Q: The target is 7,8-dihydroneopterin aldolase from Acidithrix.

Target sequence: MTKGTNSSSFAIELGVVEVRDLVVRGIHGLLPSERLTPQDFSISLKMRLSIQDAALYDDISGTVDYSLAATIVEEIVQGMSFDLVERLGYVIALTLMERFDTILSIWVLVKKLRPPMPSDLAYVGVEVTLNRNGESD

Starting minibinder: GMSPEEARETAKLFALLTKLMAEHYQIRLARVERSPERNSPEGRRLKRLYREVIRAARRILRLFEQGRNAEALRLYKEAVAYGNANL

The predicted pose of the binder on its target:
Amino acid sequence: MTKGTNSSSFAIELGVVEVRDLVVRGIHGLLPSERLTPQDFSISLKMRLSIQDAALYDDISGTVDYSLAATIVEEIVQGMSFDLVERLGYVIALTLMERFDTILSIWVLVKKLRPPMPSDLAYVGVEVTLNRNGESD
Amino acid sequence: GMSPEEARETAKLFALLTKLMAEHYQIRLARVERSPERNSPEGRRLKRLYREVIRAARRILRLFEQGRNAEALRLYKEAVAYGNANL
């Protein structure tokens, strides 16, 4: 009966559910050229949550449905038109945090893959992070 | 068909998206109202457009509150399309 504290065991830290480089066409930007036709945006997500129930018991209720998360992102990018990618990223982050109460923090990266500027670069982008612990009061 | 739980979660999602859409157009409306161009033909056009989408959003939210989800979703998609086509 003395095995508890001396047993070899591993602590499960918070996990991350990731969606990487989901490309969605949308109309977001201030410039007239950006408003004429849809452009490609790349959306990446990192959602931190407890994965203990999923890991220990193969229980899907303990995780985030990343197919649904991707669908929500597509609906936002295709269905709204913001002036700033900062607002787009914030709306994505807020919507996912409200939809999935298991998410403790979310990181969202929005990339413009073909920014309308003369510089020779791969993309410009914005990161937005929201944390649930700011709601503890 | 969608299950009753799936329908409820979809309604919650689109009610949130409707609130965020309305907030976006309220920000745009305030920006035009502070502009020296607020009474130009384009300024007047934009104010009308933004007010129309905000009114539609309020109606969509009432429909969700009444449980009229299919109707609310149809109107949501129409409001999005209207706003996008006229920006």

A: All structures and effects on binding here come from a model's predictions, with nothing measured in an assay.

Q: The first step makes L13M and H24W in the binder's first helix. What happens?

A: The pair comes out behind in the prediction, so the starting sequence remains the working design. M13 rests against target I72, as leucine did. W24 keeps histidine's hydrogen bond to the backbone of target S81 and its contact with F82, and also reaches D83. The bulky indole may fit this target loop poorly, or flexible methionine may pack less firmly, but the contacts single out neither.

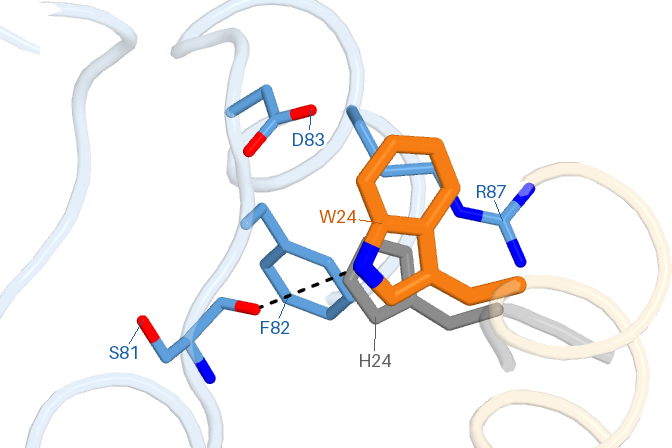
H24W near target S81, F82, D83 and R87, with the old side chain gray, the new one orange and target residues blue. Each close-up shows one of several predicted models, with close polar atoms joined by dashes; only those that persist from model to model count as bonds in the text.

Q: What about F14L with L16V, in the same helix?

A: Predicted affinity falls sharply, and both are dropped. Binder F14 lay against target E75, and L16 against T95 and E98. The variant cannot be placed reliably on the target, so there are no new contacts to read. Both substitutions shrink a hydrophobic side chain, and valine is less suited to helices, which could cost packing or stability.

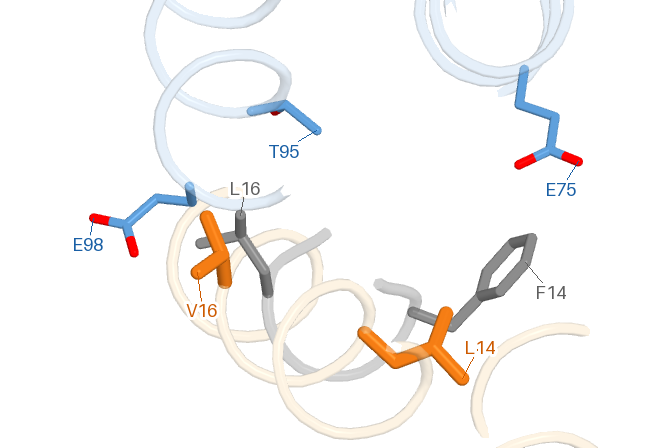
L16V and F14L with target E75, T95 and E98.

Q: And E9Q with L20Y, also in the first helix?

A: This comes out ahead in the prediction and becomes the working design. Q9 trades a salt bridge with target R99 for a hydrogen bond. Y20 keeps leucine's contact with target L94 and adds V91, plausibly covering more of that hydrophobic helix face. Binder M21 and H24 now meet target M80, and binder N84 hydrogen-bonds to the G79 backbone, although binder R28 loses its bond to the S81 backbone.

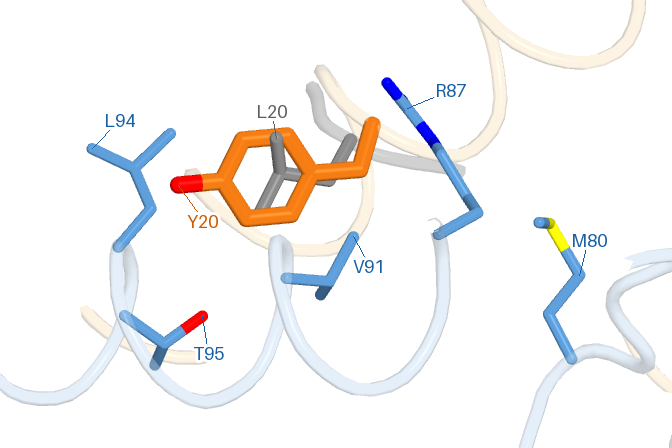
L20Y among target M80, R87, V91, L94 and T95.

Q: How does F14K fare alongside V80Q, in the binder's third helix?

A: It lands far behind in the prediction and is discarded. K14 forms a salt bridge with target E75, while Q80 touches target G79 as valine did. Binder L17 gains contact with E75 and M80, but M21 and H24 leave M80, and N84 loses its bond to G79. The new charge pair apparently cannot make up for replacing hydrophobic side chains with polar ones.

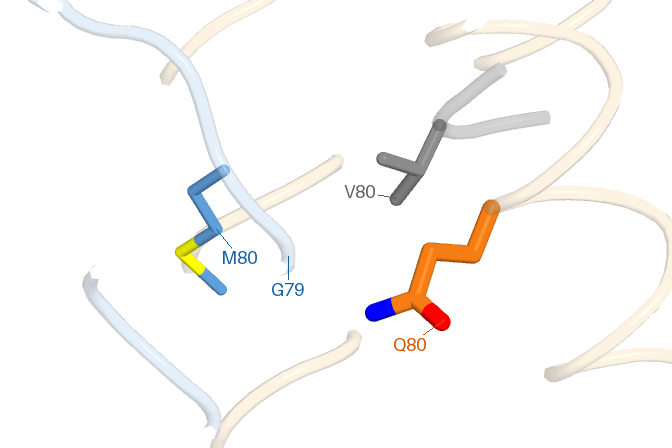
V80Q beside target G79 and M80.

Q: What comes of N39D, in a binder loop, and G83A, in the third helix?

A: Predicted affinity drops steeply, so the working design stands. Neither position consistently touches the target, before or after. Yet binder M21 and H24 again give up target M80, which L17 picks up, and N84 loses its bond to G79. The cause is unclear, though an added methyl group or charge might shift the binder's own packing.

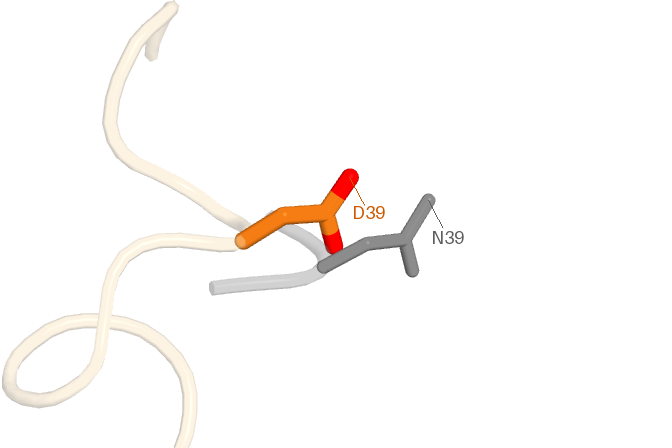
N39D, with no target residue close enough to draw.

Q: Next come L16E and Y20Q in the first helix. What is the result?

A: A large fall in predicted affinity, and neither is kept. Leucine lay against target T95 and E98, whereas E16 loses that packing and brings a negative charge close to E98. Q20 touches target M80 and V91 but lets go of L94. Binder N84 also loses its backbone bonds to G79 and S81. Charge repulsion and lost hydrophobic cover are both plausible causes.

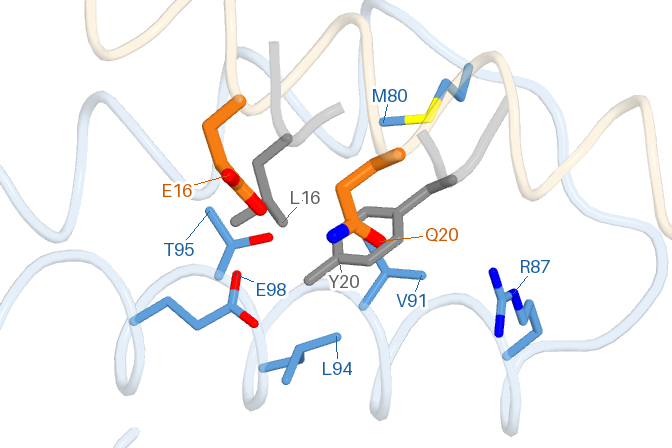
Y20Q and L16E with target M80, R87, V91, L94, T95 and E98.

Q: What about L13F in the first helix, with L87Q at the binder's tail?

A: Predicted affinity rises, and both enter the working design. Where leucine reached only target I72, F13 spans I72, E75, I76 and T95, suggesting room for a broad ring between these target helices. Q87 merely grazes target R35 and S81, where leucine rested on R35. Binder Y20 gains a hydrogen bond to T95 and N84 one to S81, while H24 leaves F82. The ring is an appealing explanation, though the substitutions arrive together.

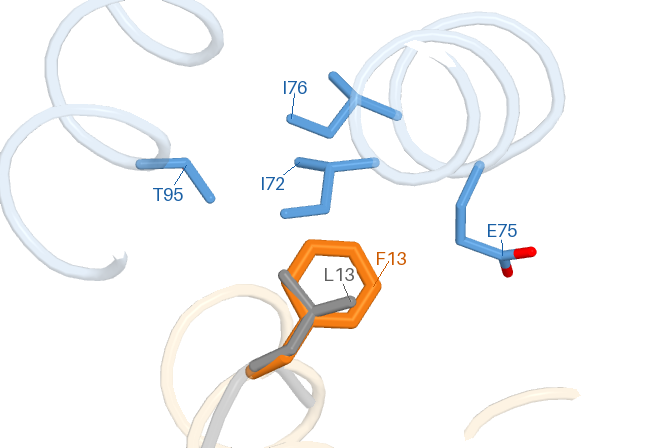
L13F with target I72, E75, I76 and T95.

Q: And Q9E with E23D, both in the first helix?

A: Predicted affinity is essentially unchanged, and the working design stays. E9 restores the salt bridge with target R99, while the shorter D23 loses glutamate's bridge to target R87 and hardly reaches it. The effects may cancel, or both may be small.

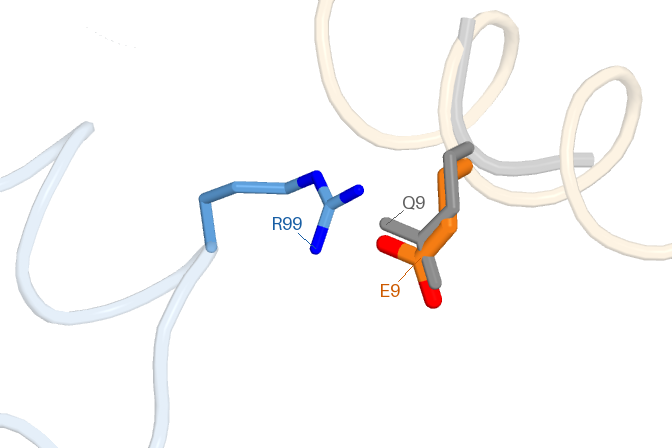
Q9E beside target R99.

Q: Suppose Q9E is paired with H24V instead?

A: That comes out well behind in the prediction and is set aside. E9 touches target R99 without a salt bridge this time. Position 24 switches from target M80 to F82, and binder R28 regains its bond to the S81 backbone. Meanwhile binder L16 loses E98, and Y20 loses both L94 and its bond to T95, suggesting that the whole helix sits differently.

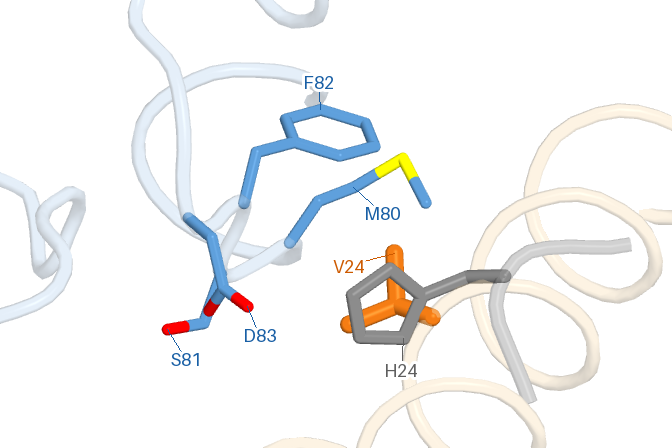
H24V with target M80, S81, F82 and D83.

Q: What do L73R, in the third helix, and Q87L at the tail do?

A: The prediction is about level, so neither is adopted. Position 73 has no lasting target contact with either side chain, and L87 settles back against target R35. Binder H24 gains F82, Y25 gains M80, and K77 forms a salt bridge with E75, while N84 loses a bond to S81. Extra contacts need not raise predicted affinity.

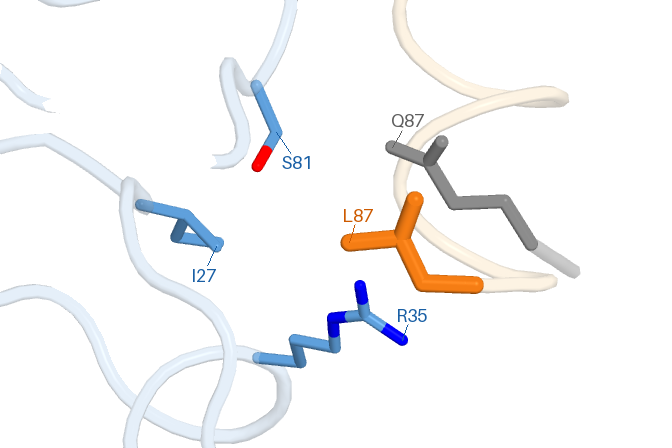
Q87L near target I27, R35 and S81.

Q: How about H24V with K77H, in the third helix?

A: Predicted affinity falls a long way, and the pair is left out. V24 again trades target M80 for F82. H77 only brushes target E75, where lysine had no persistent contact in the working design. Binder M21 and V80 also lose M80, and Q9 loses its hydrogen bond to R99. Uncovering the target's methionine may contribute.

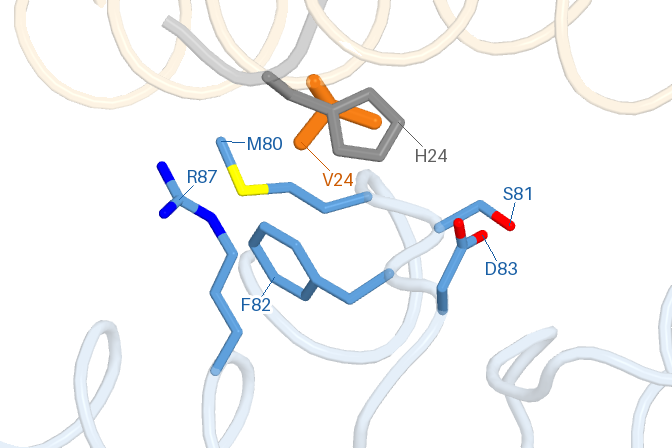
H24V with target M80, S81, F82, D83 and R87.

Q: And A22L in the first helix, together with L73R?

A: These come out ahead in the prediction and are carried into the working design. Neither position holds a contact with the target, before or after. Binder Y25 gains target M80 and Q87 hydrogen-bonds to S81, while Q9 and N84 lose hydrogen bonds to R99 and S81, respectively. Any benefit is presumably indirect, perhaps through the binder's own helix packing. L73R gave no gain alongside Q87L, but that does not isolate A22L.

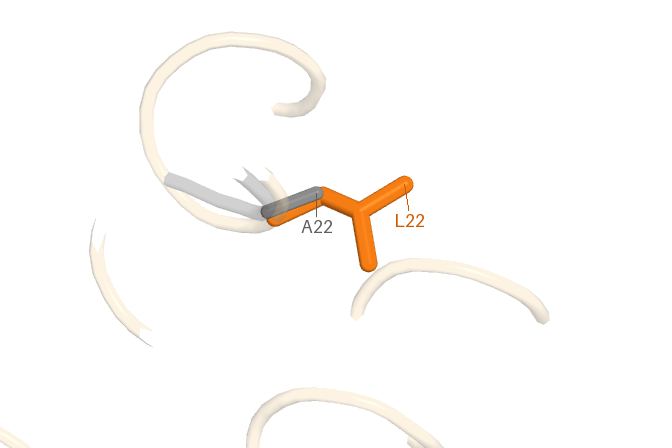
A22L, with no target residue near enough to show.

Q: What do Q9E and H24V do on this working design?

A: Predicted affinity holds roughly steady, and they are not taken up. E9 makes its salt bridge with target R99, and V24 now keeps M80 while adding F82. Binder R28 bonds to the S81 backbone and moves away from the like charge of target R35. The same pair was costly before A22L and L73R, so its effect seems to depend on the surrounding binder, perhaps on whether M80 stays covered.

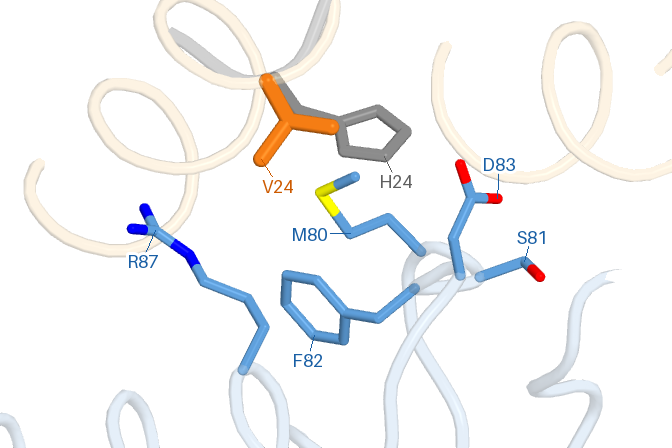
H24V beside target M80, S81, F82, D83 and R87.

Q: And H24V with Q87L?

A: The prediction again shows little difference, leaving the working design as it is. V24 touches both target M80 and F82, and binder R28 shifts as before. L87 gives up glutamine's hydrogen bond to target S81 and only skims S81 and R35. In this setting, neither the histidine nor that bond looks essential.

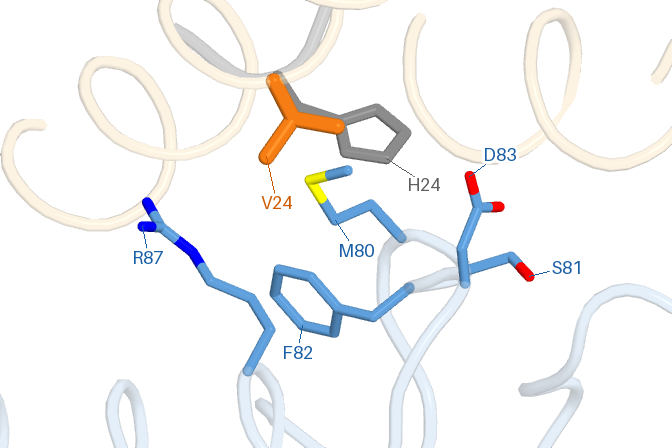
H24V near target M80, S81, F82, D83 and R87.

Q: What happens with F14N and Y20W in the first helix?

A: They come out behind in the prediction and are not retained. N14 loses phenylalanine's contact with target E75. W20 preserves tyrosine's contacts with V91 and L94 and a hydrogen bond to T95, and extends to target R87 and Y90. Binder R73 gains a salt bridge with E75, but F13 loses I76, Y25 loses M80 and Q87 loses R35. Removing the ring at 14 may outweigh the wider coverage, or tryptophan may displace its neighbours.

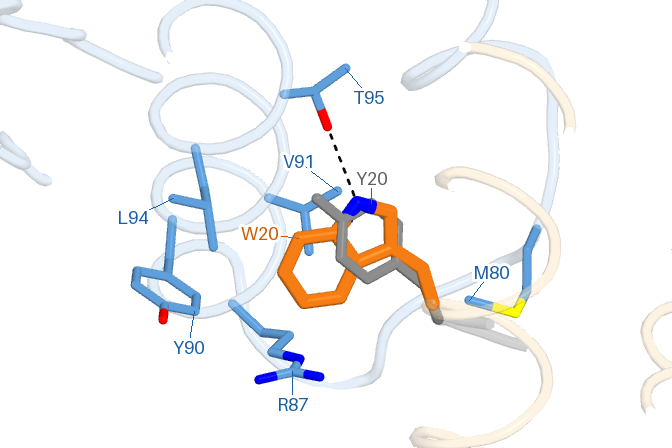
Y20W among target M80, R87, Y90, V91, L94 and T95.

Q: And L16D with L17F, in the same helix?

A: Predicted affinity plunges, and both are rejected. Binder L16 lay against target T95 and E98, and L17 against I76, but the variant has no trustworthy bound arrangement. Aspartate would put a negative charge near E98 and is poor in helices, while phenylalanine might crowd the space by I76.

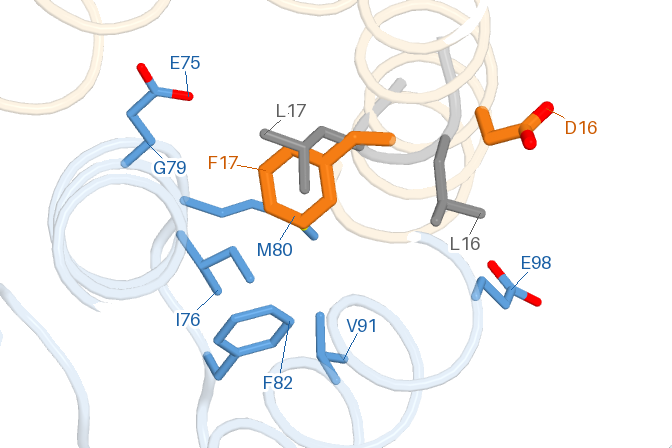
L17F and L16D with target E75, I76, G79, M80, F82, V91 and E98.

Q: Which design is best overall?

A: The one carrying E9Q, L13F, L20Y, A22L, L73R and L87Q. It comes out far ahead of the start in the prediction, with a confidently modelled interface.

Final sequence: GMSPEEARQTAKFFALLTKYMLEHYQIRLARVERSPERNSPEGRRLKRLYREVIRAARRILRLFEQGRNAEARRLYKEAVAYGNANQ

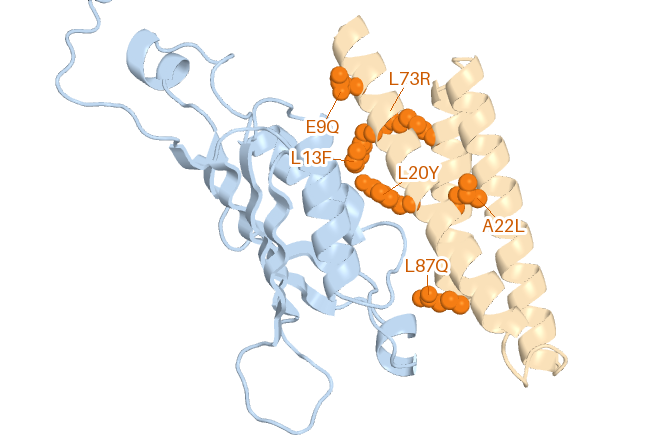
The final complex, with the target pale blue, the binder pale orange and side chains that differ from the start as orange spheres.

Q: What does this target want from a binder?

A: The predictions favor a hydrophobic, aromatic face on the first helix: F13 across target I72, E75, I76 and T95, F14 against E75, L16 against T95 and E98, L17 on I76, and Y20 over V91 and L94, with a hydrogen bond to T95. Binder M21, H24, Y25 and V80 cover target M80.

Polar side chains suit the rim. Binder N84 bonds to the target's G79 and S81 backbone, while binder E23, R28 and K77 pair with target R87, D83 and E75, respectively. Positions 9 and 87 appear more forgiving, and valine at 24 is tolerated only in designs with A22L and L73R.

The predictions argue against replacing F14 with smaller or polar residues, shortening L16, or placing an acid there beside target E98. Variants with tryptophan at 20 or 24 also trail, despite wider contact. Every substitution came with a partner, so these preferences are inferences, and positions away from the target can matter in either direction.